# Designing a nanobody against a WYL domain-containing protein

The target is a WYL domain-containing protein from Bacillaceae, possibly just one domain of it.

Target sequence: MVKQLEKARKEKRPIEIIYVKKDNAVSQRTILVYGVTDTYIKAYCLKKKQPRIFKLDSILAASFVKKTYPLYA

The binder is a nanobody, numbered sequentially along its chain rather than by an antibody scheme.

Starting design: DVQLVESGGGLVQPGGSLRLSCAASGRISSDYMTGWFRQAPGKAREFVVAITWGGRTFDAVSLEGRFTISRDNAKNTVYLQINSLRPEDTAVYYCASLRYYPDDYDHKEPSKSYWGQGTLVTVSS

This is the structural model for those sequences.
């Protein structure tokens, strides 16, 4: 998990995360990571257009955003 | 209310395979994802894999493709195929259905979640 988030930060690539809140609701978030610590990440939430902090242990999955999601053809 | 019932757990040797099943007793809303968590003795419960109503899958980054989720809509059942089993895969495996939001939205109200009772997988020589 941390290695993938750190790669997304270094390469300045958007990454999708699956994030669980304490009430067990799950959401997909598309983010630009700009900080990674042992317990949380600092990121810009692309849809909400604002900075957010995400707890590392609440991130269930992460995957890089493919170019073809916003289709240009 | 919906009940989730797991089956398929048991004792297997390292390198073996298992297929776990999760049957739902009723219809789960299309805004839920269904998947698997596991809890090894003395450890916190951890996410394994899930599938959304639309068929998109998510898996924990470190699983190296050994865990495959699938769904049979006719049987209202979700499956977990576990290959190349290792002793560290020993755990109680729980099926769960959780409210899934495909956008970045913070909800103030608790979402109802559904959990099975778990099925034990033991990987031992």
């Amino acid at each position: 998990m941390v290695k993938q988030l750190e790669k997304a930060r270094k390469e300045k690539r958007p990454i999708e995360i699956i994030y669980v809140k304490k009430d067990n609701a799950v959401s997909q978030r598309t983010i630009l990571v700009y900080g990674v610590t042992d317990t949380y990440i600092k990121a810009y939430c692309l849809k909400k257009k604002q900075p957010r902090i995400f707890k590392l242990d609440s991130i269930l999955a992460a995957s890089f955003v493919k170019k073809t999601y916003p289709l240009y053809a | 209310d919906v009940q989730l019932v797991e089956s398929g757990g048991g004792l297997v040797q390292p390198g073996g395979s298992l297929r776990l099943s999760c049957a739902a007793s009723g219809r789960i809303s299309s805004d839920y994802m269904t998947g698997w968590f596991r809890q090894a003795p003395g450890k916190a419960r951890e996410f394994v894999v899930a599938i959304t109503w639309g068929g998109r899958t998510f898996d924990a980054v470190s699983l190296e493709g050994r865990f495959t989720i699938s769904r049979d809509n006719a049987k209202n059942t979700v499956y977990l195929q576990i290959n190349s089993l290792r002793p560290e895969d020993t755990a109680v495996y729980y099926c769960a259905s959780l409210r899934y939001y495909p956008d970045d939205y913070d909800h103030k109200e608790p979402s109802k979640s559904y959990w099975g009772q778990g099925t034990l997988v033991t990987v031992s020589s």

The site centres on the target strand from N24 to T30. Nearby are strand residues E16, I18, K21, R52 and L60, and the L46 to K48 loop. All structures and outcomes here are computed, and none has been tested by experiment. Each variant is made from the running best and compared with it. Swaps always refer to binder residues.

## Across the three CDRs

Problem: Estimate whether D31->N in CDR1 with F58->Y in CDR2 improves, impairs or maintains binding.

Solution: It likely improves binding, and both swaps are kept. Position 31 has no lasting contact either way, and Y58 rests on target I18 as F58 did. Elsewhere, binder R99 reaches target A25 and binder S111 hydrogen-bonds to target D23, while binder R56 and Y100 lose their bonds to target Q28. Neither swap can be credited alone.

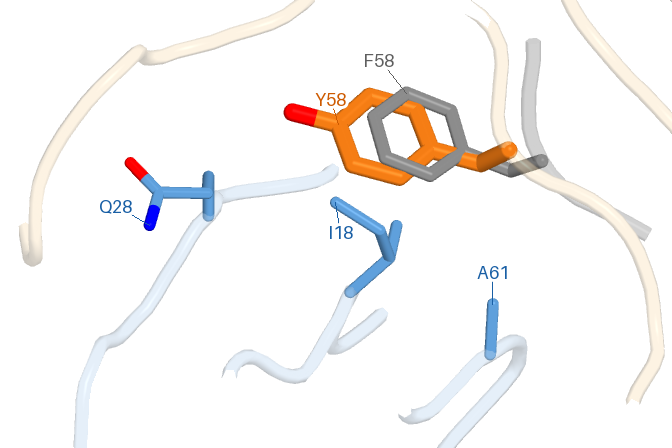
F58->Y beside target I18, Q28 and A61, with the old side chain gray, the new one orange and target residues blue. These views use one predicted model apiece and draw its polar contacts as dashes; the text goes by what most predictions agree on, which may be fewer bonds.

Problem: If the S111->N variant were made in CDR3, would it lose grip on the target?

Solution: Yes, its predicted grip loosens. Serine hydrogen-bonds to target D23 through both backbone and side chain. Asparagine lies against D23 and bonds only to its backbone, and binder R99 leaves target A25. The larger side chain may fit less well in this version of the loop.

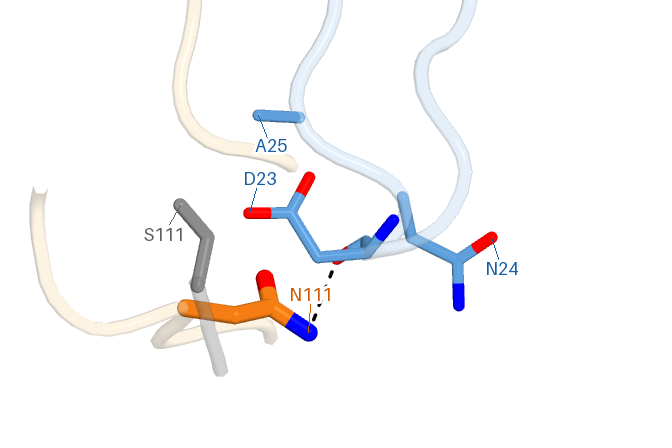
S111->N beside target D23, N24 and A25.

Problem: Does M33->F in CDR1 with R99->L in CDR3 leave binding better or worse than the running best?

Solution: Worse, by prediction. F33 adds target I18 to methionine's contact with V26. L99 keeps the backbone bond to target V26 but gives up A25, and binder S111 loses its backbone bond to D23. The added hydrophobic contact apparently does not compensate.

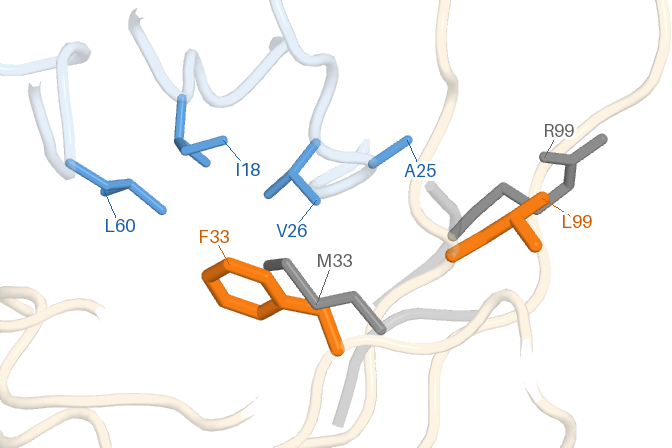
M33->F and R99->L beside target I18, A25, V26 and L60.

## CDR3 along the target strand

Problem: Estimate how Y105->E, H107->P and S111->N together affect binding.

Solution: They likely improve it, and all are carried forward. Histidine's hydrogen bond to target D23 gives way to proline lying against K21, A25 and S27. N111 also leaves D23 and settles on A25. E105, like the tyrosine, only grazes the target, though its charge may suit nearby R29 and K48.

Binder Y58 now hydrogen-bonds to target E16, and binder D103 to target Q28, while binder Y100 leaves V26. Proline may stiffen the loop usefully, but the swaps are not separated. S111->N fared poorly alone, so its effect may depend on its neighbours.

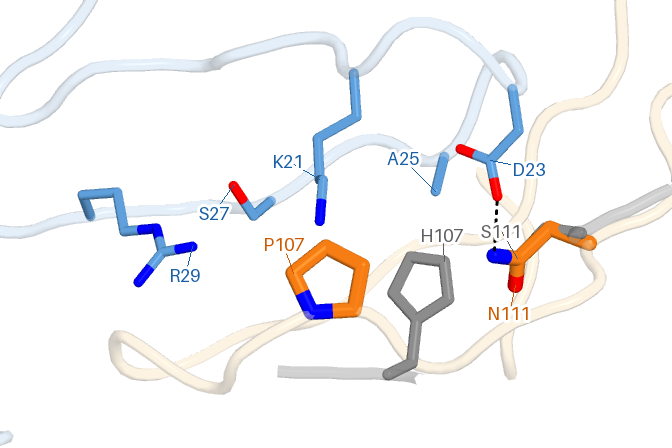
H107->P and S111->N beside target K21, D23, A25, S27 and R29, with the old binder laid onto the new pose.

Problem: Would D104->E with E109->D, both in CDR3, cost the binder grip?

Solution: Yes, its modelled grip loosens greatly. D104 hydrogen-bonds to the backbone of target T30, L46, K47 and K48, while its own backbone bonds to Q28 and R29. Glutamate loses all these bonds and merely rests against R29 and K48. Position 109 stays off the target, so the likely cause is a side chain too long for the pocket, despite its matching charge.

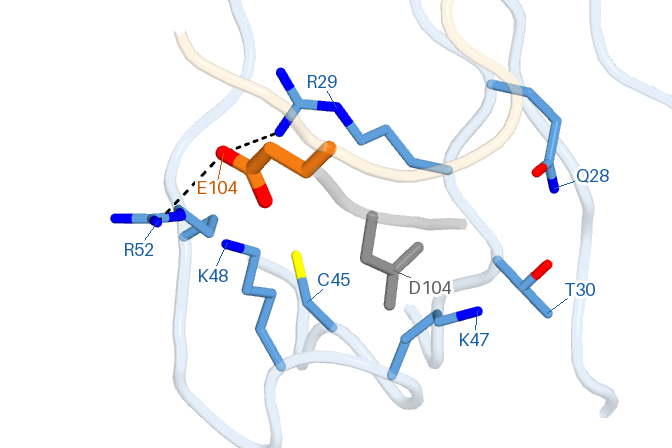
D104->E beside target Q28, R29, T30, C45, K47, K48 and R52.

## Where CDR2 and CDR3 meet the target

Problem: Tell me whether Y58->F, P107->H and N111->S leave binding better or worse than the running best.

Solution: Far worse, as computed. F58 keeps target I18 but loses E16. H107 has no stable contact, and S111 only brushes D23 and A25. Binder D104 also loses its bonds to target T30 and K47. Any of these reversions could contribute.

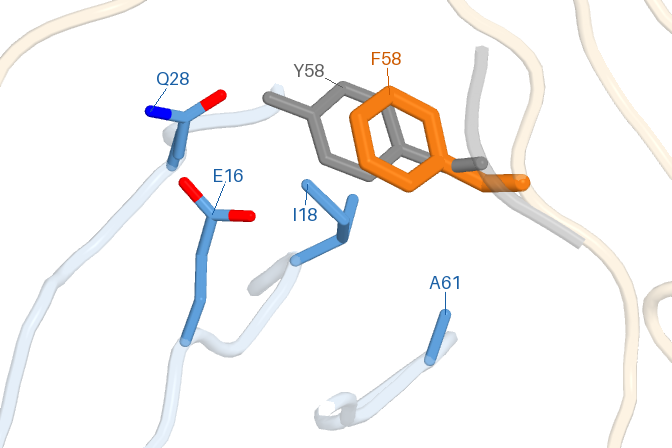
Y58->F beside target E16, I18, Q28 and A61.

Problem: Estimate whether Y58->F alone improves, impairs or maintains binding.

Solution: It likely impairs binding severely. The ring still covers target I18, but the hydrogen bond and packing with E16 disappear, and no other contact changes. This isolates tyrosine's hydroxyl, which seems valuable as a donor to the carboxylate of E16.

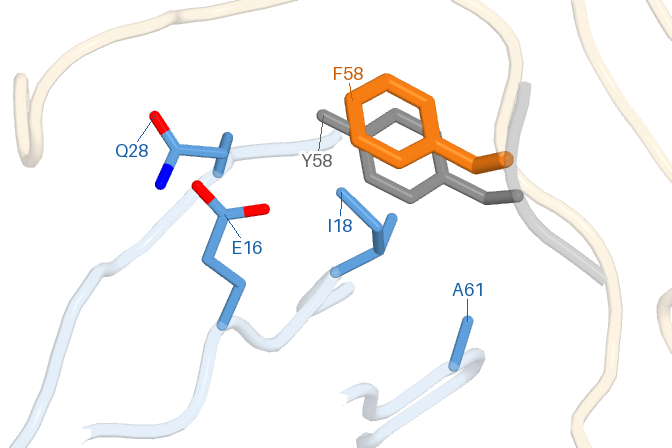
Y58->F beside target E16, I18, Q28 and A61.

Problem: If Y58->F were combined with E105->Y, would the binder lose grip?

Solution: Yes, a much looser grip is predicted. Target E16 again loses its hydroxyl partner, and Y105 only skims S27 and R29. Binder R56 and Y100 regain bonds to target Q28, but binder D103 loses its own, and D104 loses bonds to R29 and T30. The recovered bonds do not rescue the variant.

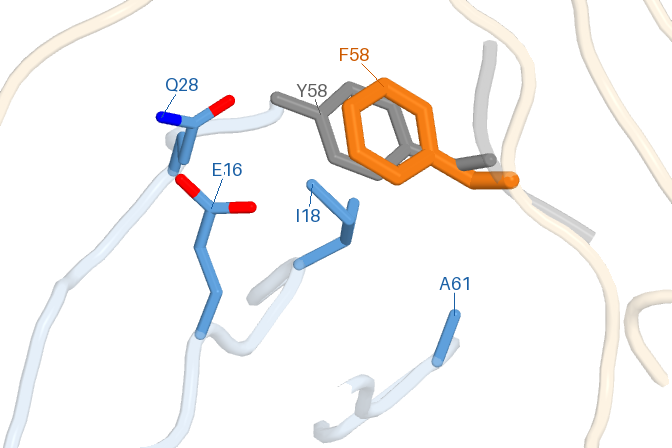
Y58->F beside target E16, I18, Q28 and A61.

## The middle of CDR3 and its neighbours

Problem: Does D106->R leave the binder holding the target better or worse than the running best?

Solution: Far worse in the model. D106 forms salt bridges with target R29 and R52, whereas arginine loses both and just brushes K21. The pose shifts, and binder D104 loses its bonds to target Q28 and R29. This basic patch appears to need a negative partner.

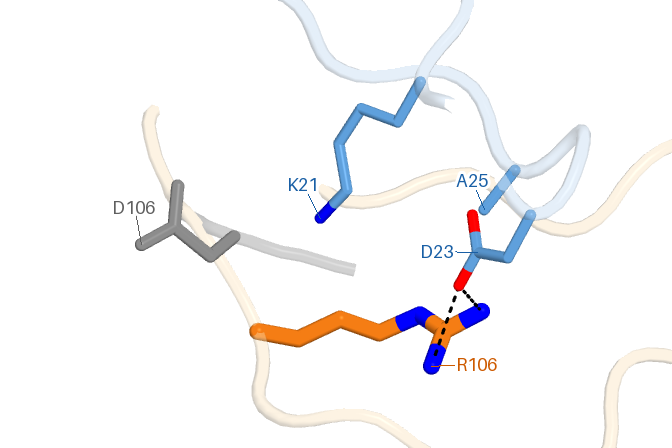
D106->R beside target K21, D23 and A25, with the old binder laid onto the new pose.

Problem: Estimate the effect of R56->M in CDR2 with Y101->P and P102->F in CDR3.

Solution: Binding is likely much impaired, and no reliable pose emerges. In the running best, R56 forms a salt bridge with target E16, Y101 pairs its backbone with V26 and Q28, and P102 grazes Q28. Methionine has no charge, and proline has no backbone NH to donate, so several causes are plausible.

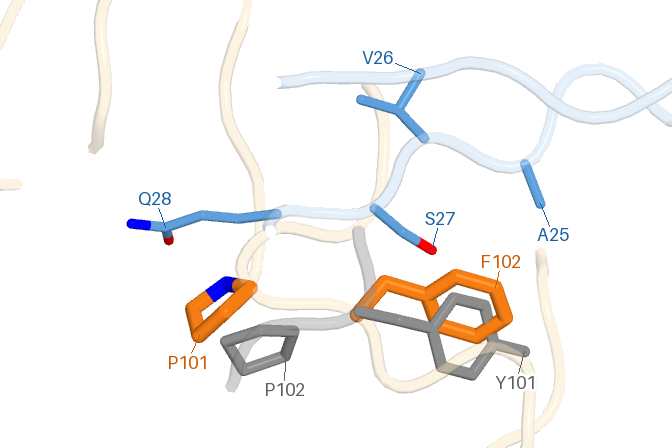
Y101->P and P102->F beside target A25, V26, S27 and Q28.

Problem: Would a variant with R99->Y and D106->N lose grip on the target?

Solution: Yes, its computed grip is far weaker. Y99 keeps the backbone bond to target V26 and adds packing on A25. N106 trades the salt bridges with R29 and R52 for a hydrogen bond to K21, and the pose moves. Asparagine has nearly aspartate's shape, which points to the lost charge, though Y99 may contribute.

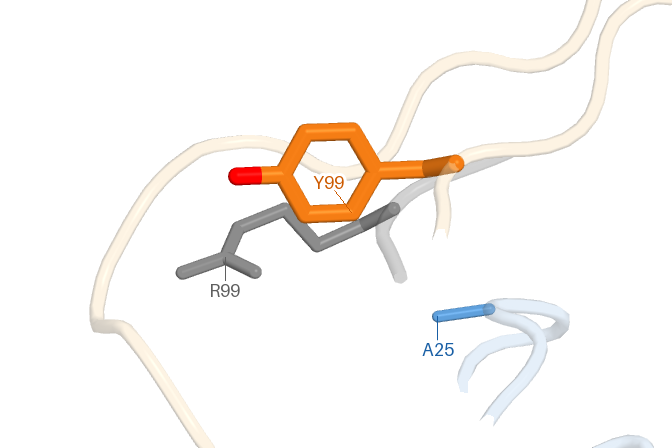
R99->Y beside target A25.

Problem: Tell me how Y58->F, D103->N and E105->Y compare with the running best.

Solution: Predicted binding is far worse. F58 lets go of target E16, and Y105 stays peripheral. N103 loses aspartate's salt bridge with target K47 and its backbone bond to Q28. Because Y58->F is so costly alone, this says little about the importance of D103.

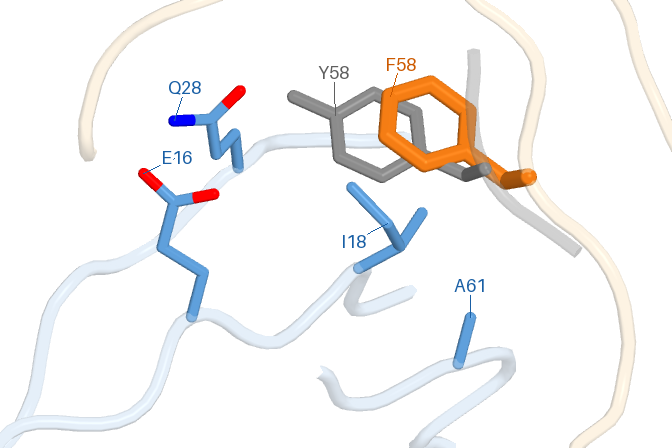
Y58->F beside target E16, I18, Q28 and A61.

Problem: Estimate whether D59->N in CDR2, with D103->E and D106->S, improves, impairs or maintains binding.

Solution: It likely impairs binding sharply. Position 59 only skims the target near A61 either way. E103 still lies against target K47 but without the salt bridge, and S106 drops R29 and R52. The pose shifts, and binder D104 loses its bonds to target Q28, R29 and T30. As with arginine and asparagine at 106, removing the acid accompanies a displaced binder.

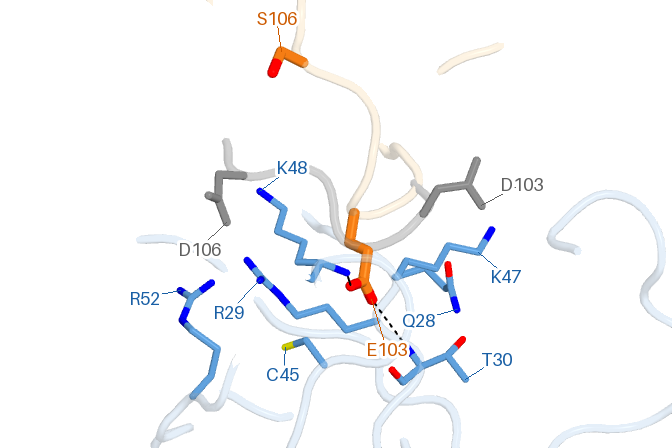
D103->E and D106->S beside target Q28, R29, T30, C45, K47, K48 and R52.

Problem: If R56->K, D104->L and N111->K were made together, would the grip loosen?

Solution: Yes, it is expected to loosen greatly. K56 preserves the salt bridge with target E16, and K111 adds one with D23. L104, however, loses all of aspartate's hydrogen bonds and only grazes K48, while binder D106 loses target R52. Leucine cannot accept bonds from a pocket of backbone amides, making it the main suspect.

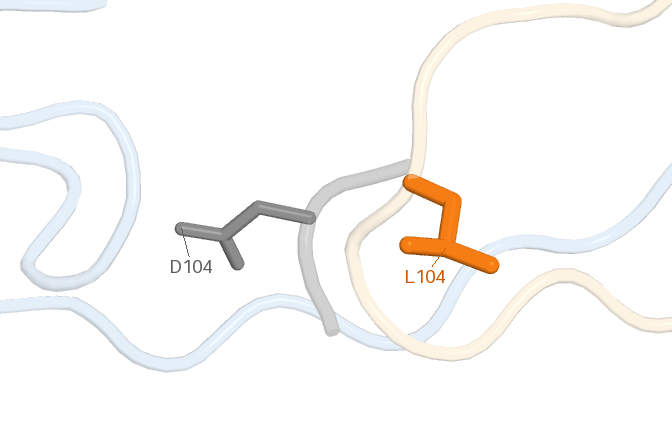
D104->L with the old binder laid onto the new pose and no target residue near enough to draw.

Problem: Does D104->L with P107->N leave binding better or worse than the running best?

Solution: Far worse, according to the prediction. L104 leaves the pocket and just brushes target S27 and Q28, and N107 keeps none of proline's packing. Binder D106, though unchanged, loses its salt bridges with target R29 and R52, suggesting that these loop residues hold one another in place.

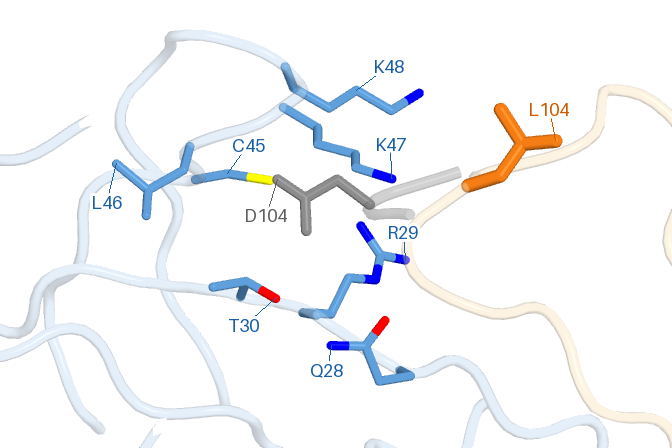
D104->L beside target Q28, R29, T30, C45, L46, K47 and K48.

## CDR2 and the flanks of CDR3

Problem: Estimate whether T52->I in CDR2 improves, impairs or maintains binding.

Solution: It likely improves binding, and the swap is kept. Neither side chain makes lasting contact with the target, although binder Y100 regains its packing on target V26. Isoleucine might support the loops from within, but the contacts do not establish why it helps.

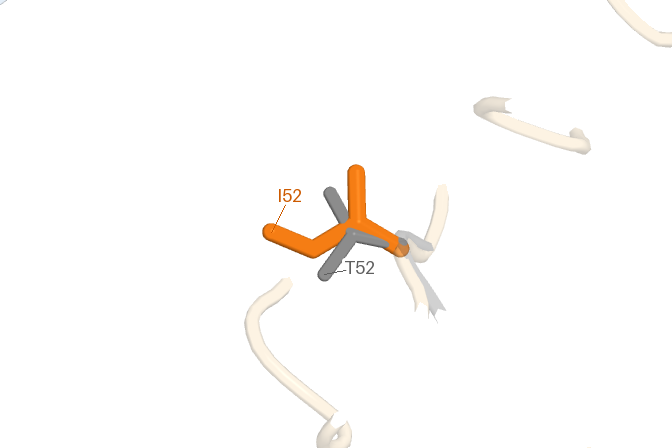
T52->I, with no target residue near enough to draw.

Problem: Would R99->K, P107->H and N111->S together cost the binder grip?

Solution: Yes, its predicted grip loosens. K99 keeps the backbone bond to target V26. H107 and S111 both hydrogen-bond to target D23, and H107 packs on K21 and A25 but loses proline's contact with S27. Meanwhile, binder D104 loses its hold on target C45 and its bonds to L46 and K48. Bonds to D23 seem a poor exchange for a well-seated D104.

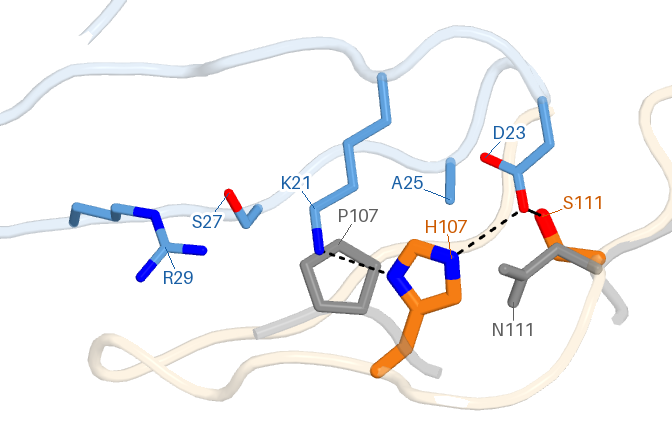
P107->H and N111->S beside target K21, D23, A25, S27 and R29.

Problem: Tell me whether L98->F, R99->Y and D104->Y, all in CDR3, leave binding better or worse.

Solution: Far worse by prediction, with no dependable pose from which to read new contacts. In the running best, L98 rests on target N24 and V26, R99 bonds to the V26 backbone, and D104 fills its pocket. Tyrosine is probably too bulky for that pocket, though the other rings may also interfere.

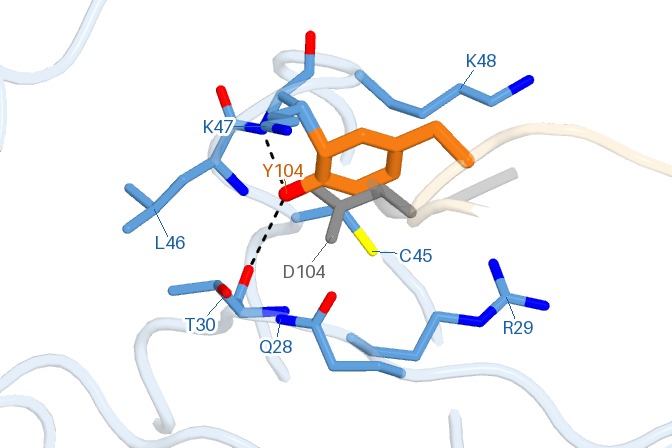
D104->Y beside target Q28, R29, T30, C45, L46, K47 and K48.

## What this target wants

The best design overall carries D31->N, T52->I, F58->Y, Y105->E, H107->P and S111->N. Its predicted binding is far better than that of the start, and its interface is modelled with confidence.

Final design: DVQLVESGGGLVQPGGSLRLSCAASGRISSNYMTGWFRQAPGKAREFVVAIIWGGRTYDAVSLEGRFTISRDNAKNTVYLQINSLRPEDTAVYYCASLRYYPDDEDPKEPNKSYWGQGTLVTVSS

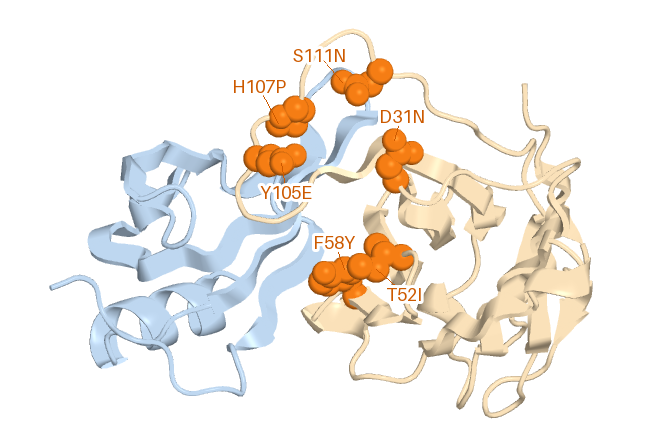
The final complex, with the target pale blue, the binder pale orange and side chains that differ from the start as orange spheres.

The predictions favor a CDR3 that pairs its backbone with target V26 and Q28 through binder R99, Y101 and D104. They favor a short acid at 104, bonded to the backbone of target T30 and L46 to K48, and another acid at 106 facing R29 and R52. Binder D103 adds a salt bridge with target K47, although its value is not isolated.

In CDR2, they favor tyrosine at 58, with its ring on target I18 and its hydroxyl on E16, beside a positive side chain at 56. Isoleucine at 52 helps without steady target contact. Binder M33, L98 and Y100 cover target V26, and framework F37 and F47 cover L60. Proline at 107 and asparagine at 111, both on target A25, are favored in combination with E105.

The predictions argue against removing the hydroxyl at 58, losing the negative charge at 106, and placing longer or hydrophobic side chains at 104. Proline at 101 is also suspect. New contacts elsewhere do not appear to repay the loss of these anchors.